The surface this antibody Fv covered was mostly loops, with exposed tryptophan and tyrosine side chains, a glycine-rich stretch and a scattering of charges. It belonged to a discoidin domain-containing protein from the Terrabacteria group.

Target sequence: MPYSTATGGTTGTCGTSNLAQGRPASASSTENSGTPAGAAFDGNTGTRWASAWSDPQWLQVDLGVSRKICRVTLQWEAAYGKAFRLEASDDMNTWTPLYSTTTGTGGTQTLNVSGTGRYVRMTGTTRGTGYGYSLFEVQVYGTP

Starting Fv: VH: QITLKESGPTLVKPTQTLTLTCTFSGFSDPLSDSFVSWIRQPPGKALEWLASIGPEDFKTYNPSLKSRLTVTKDTSKNQVVLTMTNMDPVDTATYYCARLTMDREYYWGQGTLVTVSS VL: DIQMTQSPSSLSTSVGDRVTITCRASQDIRFSLAWYQQKPGKAPKLLIYDASLLQSGVASRFSGSGSGTDFTFTISSLQPEDVATYFCQQDFLFRLTFGQGTKLEIK

The two are predicted to dock like this:
């Protein structure tokens, strides 16, 4: 099952509400005024965040309160991250890992993760194309 | 005034190497932040992409022509240079440079016709 | 390599008519498609990028739609100055390919 929430042994049910939708967002850069950070969290797959065309780049959302995070869905535009990580934080100073890869292929990725934080950040370290990083949507799910 | 000017020979003999230079002026963004592509168009035919060079020297080449092509960028001169080896009469075309900025503005040069004949 | 199949190859119609041109990609290119206008002796002019986004300064009668493999370009009401050849172009993964073009004429 490509979207299984089970990762071995007995676990709690991951929620189905996108905790990031409509939340304040920021980024290291934007390609232009038509591709702001908030467009990755607006629930509209016709809009996107896009970074400057360089490495590294990051995209971040403020969930408002600290949450237990169990799943993140990334809907990449063509400008995907080949190497990137997902991290969580309560203070934007200390970041703990949720996920990392050096072999990303873009598309829609559903990632089962385990962590706690108010802020969730994607940091791209090696872009997959000559553009930067671009995401139609980033969705964050947690446990109650 | 924004300009892109392709310069180089207009007549080349078969087997020779073509070197074309695109010189940019009037852009508010630096060349280091843009993608520049070389595209050619044989008379009466479709456009054919040759090579692109982008930020941090990211390069891509048309795979069918890759062994013949080199693209380089000199930001101090505001120039991008294309070299194409072993020219043949089928390579006769108008050669364009085009620049894509992060504002998604596409700027094309006027093109330069390169004729390959004995 | 990604092939772009454009149709029709030519089209003759009247001022005020709706014009539709299609492009099909040989593989999924998501939204990575642009539409260009080219008049004789001139460089191509970008009209539409990312499949549906209108380039700055381009008239609103031009539009684009589609995703994946099937894309449509539309002129809602043809004007005399729209006589040109129109091309689609994909740049998925920075390998650019162009459609063969559609020559648009006015009856």
């Amino acid at each position: 099952m490509p979207y299984s929430t089970a990762t071995g042994g007995t676990t709690g049910t991951c929620g189905t509400s996108n905790l990031a939708q409509g939340r304040p967002a920021s980024a290291s850069s934007t390609e232009n005024s038509g591709t702001p950070a908030g467009a990755a969290f607006d629930g509209n797959t016709g809009t996107r965040w896009a970074s400057a065309w360089s490495d590294p780049q990051w995209l971040q959302v403020d969930l408002g309160v600290s949450r237990k995070i169990c799943r993140v869905t990334l809907q990449w535009e063509a400008a995907y991250g080949k190497a990137f990580r997902l991290e969580a934080s309560d203070d934007m100073n200390t970041w703990t890992p949720l996920y990392s890869t050096t072999t990303g292929t873009g598309g829609t990725q559903t990632l089962n993760v385990s962590g706690t934080g108010r802020y969730v950040r994607m940091t791209g370290t090696t872009r997959g194309t000559g553009y930067g990083y671009s995401l139609f949507e980033v969705q964050v799910y947690g446990t109650p | 005034q924004i300009t892109l000017k392709e310069s180089g020979p207009t007549l080349v003999k078969p087997t020779q190497t073509l070197t074309l230079t695109c010189t940019f002026s009037g852009f508010s963004d630096p060349l280091s932040d843009s993608f520049v592509s070389w595209i050619r168009q044989p008379p009466g035919k479709a456009l054919e992409w040759l090579a692109s060079i982008g930020p941090e020297d990211f390069k891509t080449y048309n795979p069918s022509l890759k062994s013949r092509l080199t693209v380089t960028k000199d930001t101090s001169k505001n120039q991008v240079v294309l070299t194409m080896t072993n020219m043949d009469p089928v390579d006769t075309a108008t050669y364009y440079c085009a620049r894509l900025t992060m504002d998604r503005e596409y700027y094309w040069g006027q093109g330069t016709l390169v004729t390959v004949s004995s | 390599d990604i092939q772009m199949t454009q149709s029709p190859s030519s089209l003759s119609t009247s001022v005020g008519d709706r014009v539709t041109i299609t492009c099909r990609a040989s593989q999924d290119i998501r939204f990575s498609l642009a539409w260009y206008q080219q008049k004789p002796g001139k460089a191509p002019k970008l009209l539409i990028y990312d499949a549906s986004l209108l380039q700055s300064g381009v008239a609103s009668r031009f539009s684009g739609s589609g995703s994946g493999t099937d894309f449509t370009f539309t002129i809602s009401s043809l004007q005399p100055e729209d006589v040109a050849t129109y091309f689609c172009q994909q740049d998925f993964l920075f390998r650019l390919t162009f459609g063969q073009g559609t020559k648009l004429e006015i009856k």

All structures and outcomes here came from computational prediction, so real binding may differ. H: and L: mark the binder's heavy and light chains, each numbered sequentially rather than by an antibody scheme. Target residues carry no prefix.

The first variant changed H:threonine 101 to alanine, in CDR-H3. Its predicted interaction with the target suffered badly. The threonine had only grazed Trp53, yet with alanine the Fv could not be placed reliably on the target. So faint a contact did not explain the loss, though the threonine may have shaped the loop for its neighbours H:Leu100 and H:Met102, which both rested on Trp53. The starting design was kept.

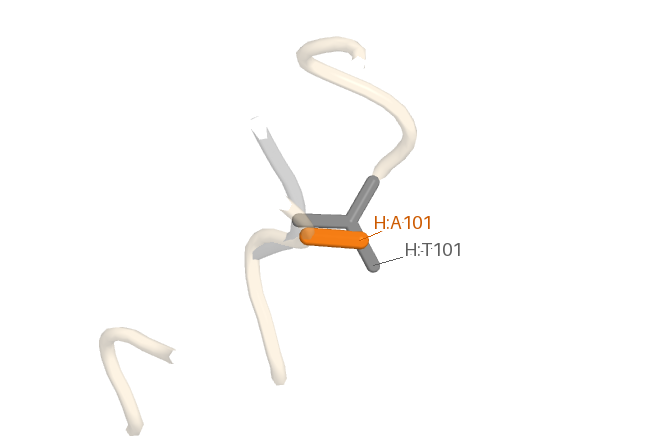
H:threonine 101 to alanine, with no target residue near enough to draw; close-ups show the old side chain in gray, the new in orange and target residues in blue. These views use one predicted model apiece and draw its polar contacts as dashes; the text counts only contacts that most of the models share.

For H:glutamate 56 to threonine, in CDR-H2, the call was that predicted binding went sharply down. The glutamate had lain against Ser54 and formed a salt bridge with Arg127, despite the nearby negative charge of Asp55. With threonine, no dependable binding arrangement emerged. A short, neutral side chain presumably could not replace that charge pairing, and the glutamate stayed.

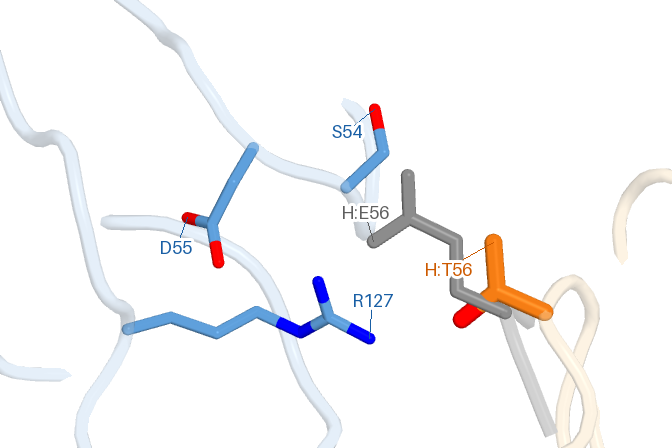
H:glutamate 56 to threonine, overlaid on the earlier pose beside Ser54, Asp55 and Arg127.

The variant with H:phenylalanine 58 to tryptophan, also in CDR-H2, outperformed the starting design in modelled binding. Both rings lay against Thr129 and Gly130, while elsewhere L:Arg30 lost its hydrogen bond to the Trp76 backbone. No new partner accounted for the gain, but glycine leaves the backbone exposed, and the broader indole may have covered that flat patch better. This became the best design so far.

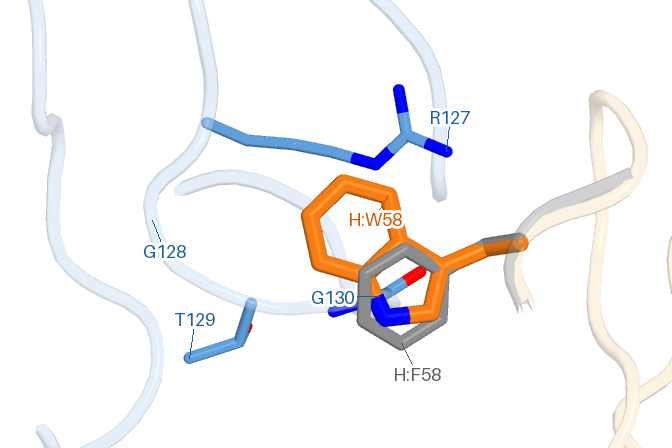
H:phenylalanine 58 to tryptophan, with the target stretch from Arg127 to Gly130.

Next came H:proline 55 to tyrosine, in the same loop. Binding-wise, this variant was predicted to be severely impaired. The proline had nestled against Trp53 while its backbone hydrogen-bonded to Arg127, and the tyrosine version found no convincing position on the target. Proline restricts the backbone and takes little room, so a bulky replacement probably disturbed the loop's shape or fit. The mutation was dropped.

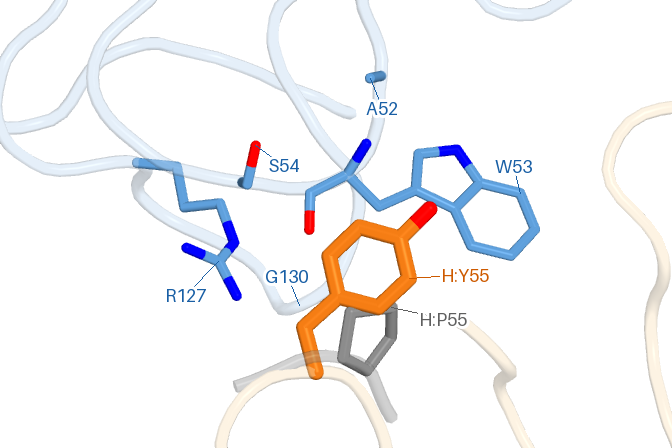
H:proline 55 to tyrosine, superimposed on the earlier pose near Trp53, Ser54 and Arg127.

With H:phenylalanine 35 to histidine, in CDR-H1, the computed interaction benefited. The phenylalanine had touched Trp53, Gly130 and Tyr131, whereas histidine kept only Trp53. Meanwhile H:Trp58 extended its contact to Arg127 and Gly128, L:Arg30 regained its bond to the Trp76 backbone, and L:Phe94 came away from Thr129. The smaller, more polar ring may have let the surrounding loops settle more favorably. It was carried forward with H:Trp58.

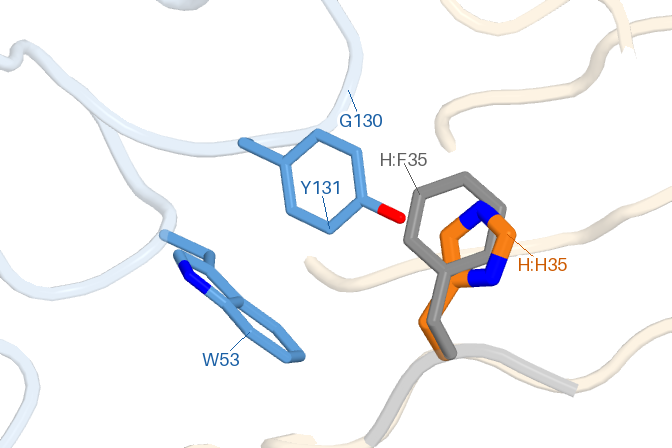
H:phenylalanine 35 to histidine, shown with Trp53, Gly130 and Tyr131.

For L:serine 32 to arginine, in CDR-L1, the prediction was that binding went up. Serine had scarcely reached Glu77 and Ala78. Arginine formed a salt bridge with Glu77 and lay against Ala78 and Tyr131, although it also came near the positive Arg48. Around it, L:Arg30 gained contact with Phe136, L:Phe31 met Arg48, and L:Asp91 added a backbone hydrogen bond to Tyr131. These gains apparently outweighed the loss of H:Leu100's contact with Tyr131 and H:Arg104's salt bridge with Glu31. The arginine joined the best design so far.

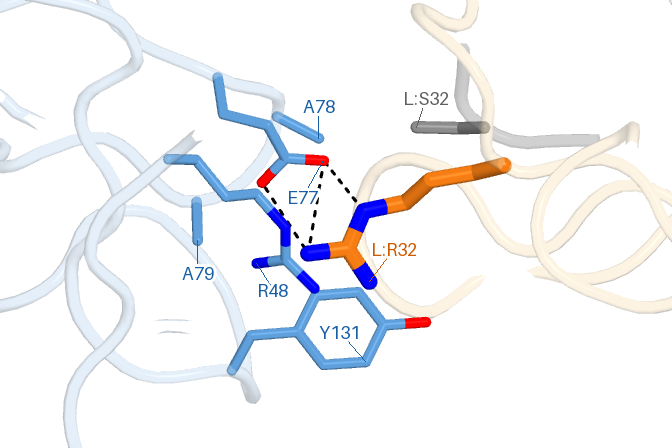
L:serine 32 to arginine, among Arg48, Glu77, Ala78 and Tyr131.

H:proline 55 to tyrosine was then tried on this updated background, and its expected binding fell far short of the best design so far. Once more, proline's contacts with Trp53 and Arg127 gave way to a complex with no trustworthy arrangement. The intervening mutations had evidently made tyrosine no easier to accommodate, so the proline remained.

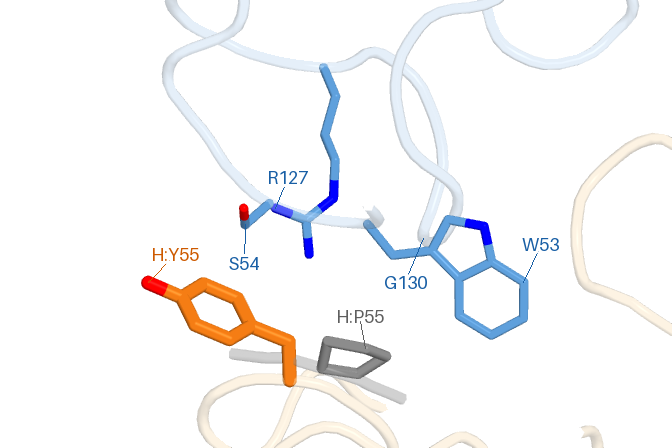
H:proline 55 to tyrosine on the updated design, laid onto the earlier pose with Trp53, Ser54, Arg127 and Gly130.

Binding-wise, the variant with L:leucine 93 to asparagine, in CDR-L3, was predicted to be essentially unchanged. Leucine had only brushed Ala78, Tyr80, Thr129 and Tyr131, and asparagine made no consistent contact. Those light touches seemed to contribute little. With nothing gained, the leucine was retained.

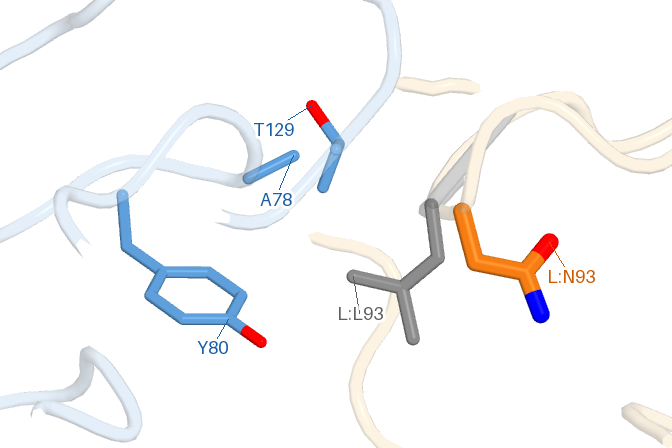
L:leucine 93 to asparagine, near Ala78, Tyr80 and Thr129.

Back in CDR-H2, with H:glutamate 56 to tyrosine, the modelled interaction suffered heavily. Tyrosine leaned on Arg127, but the salt bridge and the Ser54 contact vanished and the Fv shifted. H:Pro55 lost Trp53 and Arg127, and H:Trp58 also lost Arg127. New contacts from H:His35 to Gly130 and Tyr131 did not compensate. Together with the threonine result, this suggested that the negative charge helped anchor the loop, and the glutamate was kept.

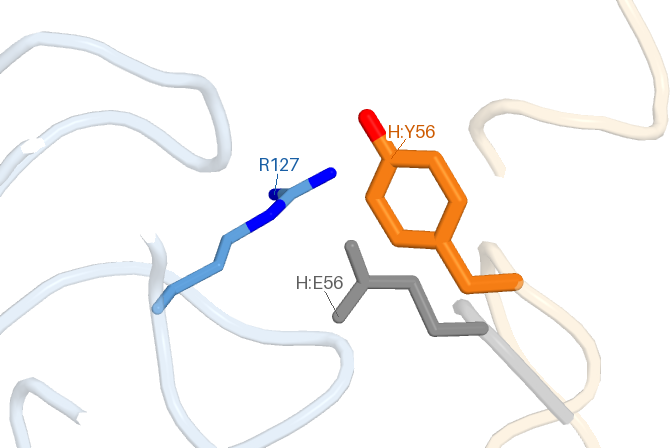
H:glutamate 56 to tyrosine beside Arg127, with the old binder laid onto the new pose.

The call for L:phenylalanine 92 to leucine, in CDR-L3, was that computed binding stayed about flat. Leucine sat against Ala78 as phenylalanine had, although L:Arg30 lost its contact with Phe136. Covering an alanine's methyl group apparently did not require an aromatic ring. The mutation was not adopted.

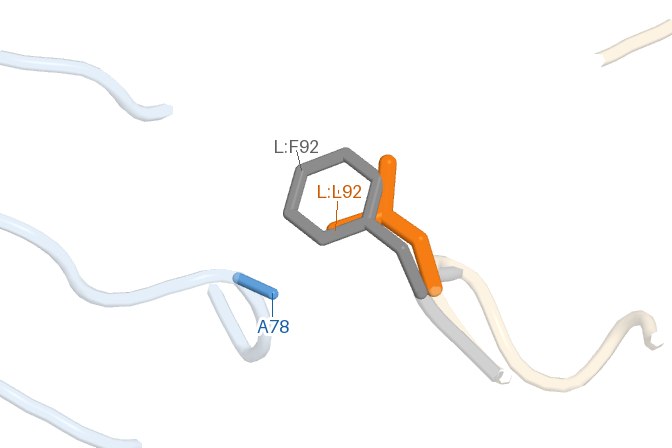
L:phenylalanine 92 to leucine, next to Ala78.

The variant with L:phenylalanine 31 to leucine, in CDR-L1, roughly paralleled the best design so far in predicted binding. The ring had contacted Arg48, Glu77 and Phe136, while leucine merely skimmed Gly46. The lost contacts did not explain the even result and were perhaps worth less than they looked. The phenylalanine stayed.

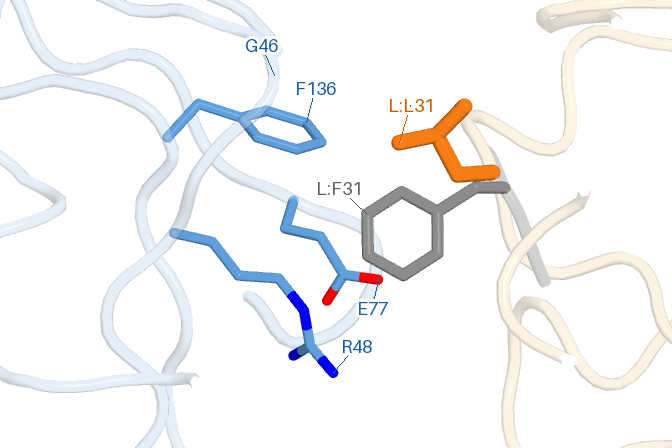
L:phenylalanine 31 to leucine, with Gly46, Arg48, Glu77 and Phe136.

Changing L:phenylalanine 31 to lysine left expected binding much the same. Lysine also gave up the ring's contacts for a faint touch on Gly46, while H:His35 gained contact with Gly130 and Tyr131, including a hydrogen bond to the Gly130 backbone. Since both a greasy and a charged replacement were tolerated, the position looked permissive. The best design so far stood.

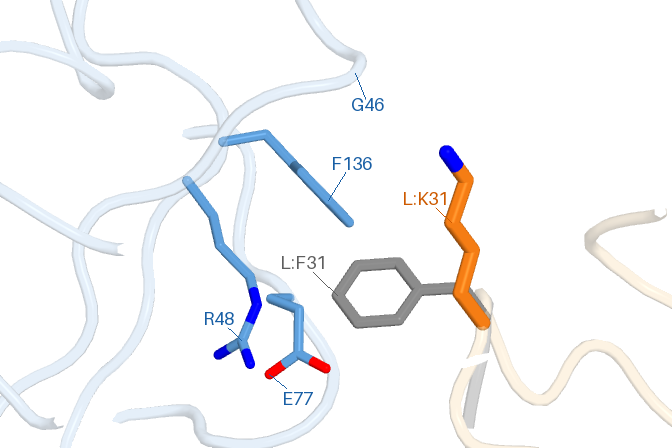
L:phenylalanine 31 to lysine, with Gly46, Arg48, Glu77 and Phe136.

With L:leucine 93 to glutamine, the predicted interaction suffered greatly. Where leucine had made only glancing contacts, glutamine pressed against Ala78, and the Fv moved. H:His35 picked up Gly130 and Tyr131, but H:Pro55 lost Trp53 and Arg127, and H:Glu56 left Ser54. Because asparagine had been tolerated, polarity alone was an unlikely cause. Glutamine's extra reach may have nudged CDR-H2 out of position by tilting the binder. The variant was set aside.

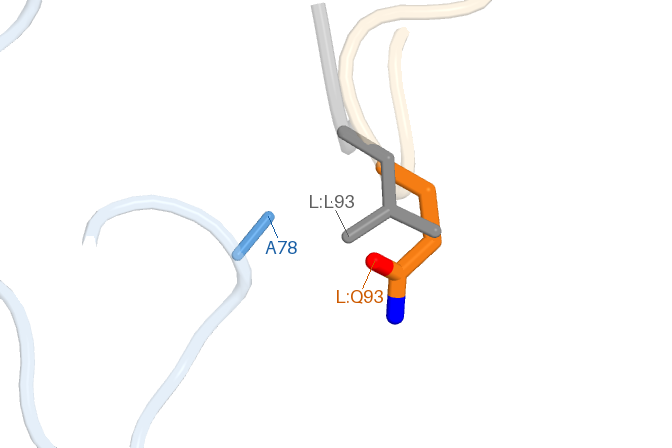
L:leucine 93 to glutamine beside Ala78, with the old binder superimposed on the new pose.

For L:phenylalanine 92 to asparagine, modelled binding came out about flat. The ring's packing against Ala78 dwindled to a slight touch. As with leucine at this position, the result suggested that the ring contributed little, and the mutation was not carried forward.

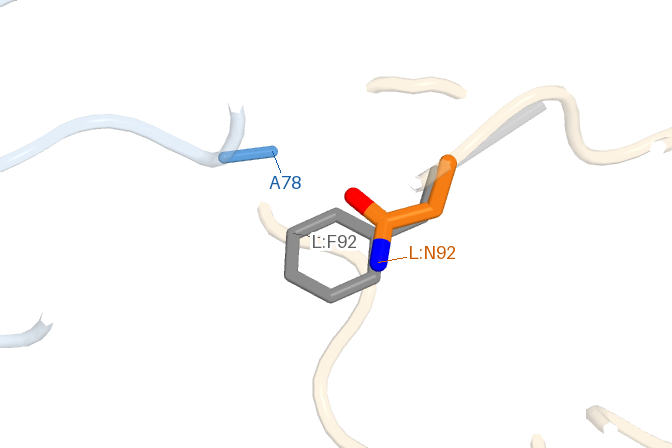
L:phenylalanine 92 to asparagine, next to Ala78.

The best design overall combined H:phenylalanine 58 to tryptophan, H:phenylalanine 35 to histidine and L:serine 32 to arginine. It was predicted to bind far better than the start, with a confidently modelled interface.

Final Fv: VH: QITLKESGPTLVKPTQTLTLTCTFSGFSDPLSDSHVSWIRQPPGKALEWLASIGPEDWKTYNPSLKSRLTVTKDTSKNQVVLTMTNMDPVDTATYYCARLTMDREYYWGQGTLVTVSS VL: DIQMTQSPSSLSTSVGDRVTITCRASQDIRFRLAWYQQKPGKAPKLLIYDASLLQSGVASRFSGSGSGTDFTFTISSLQPEDVATYFCQQDFLFRLTFGQGTKLEIK

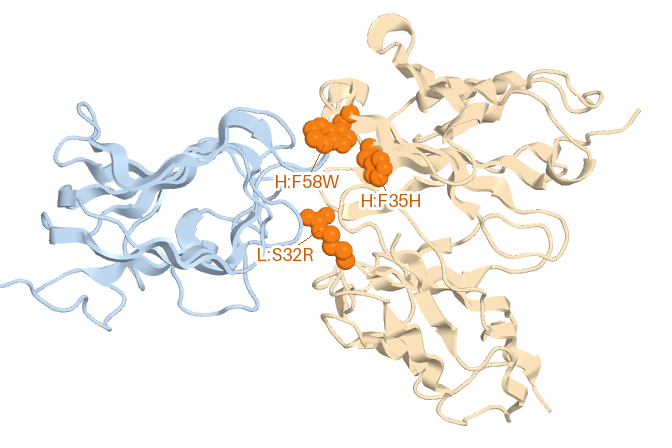
The whole final complex, with the target in pale blue, the binder in pale orange and the side chains that differ from the start as orange spheres.

For this target, the predictions favored a CDR-H2 fitted closely around Arg127: proline at H:55, a salt-bridging glutamate at H:56 and a broad tryptophan at H:58 lying along Arg127 to Gly130. Around Trp53, they preferred histidine to phenylalanine at H:35 and threonine to alanine at H:101. On the light chain, they favored a long, positive side chain at L:32 that could reach Glu77. H:Leu100 and H:Met102 also covered Trp53, and L:Asp91 and L:Phe94 held Tyr131, though none of these was varied.

L:31 and L:92 accepted the replacements tried without a clear predicted gain. The changes to avoid, according to the predictions, were tyrosine at H:55, neutral threonine or tyrosine at H:56, alanine at H:101 and glutamine at L:93. The last two showed that a residue with hardly any target contact was not necessarily safe to change.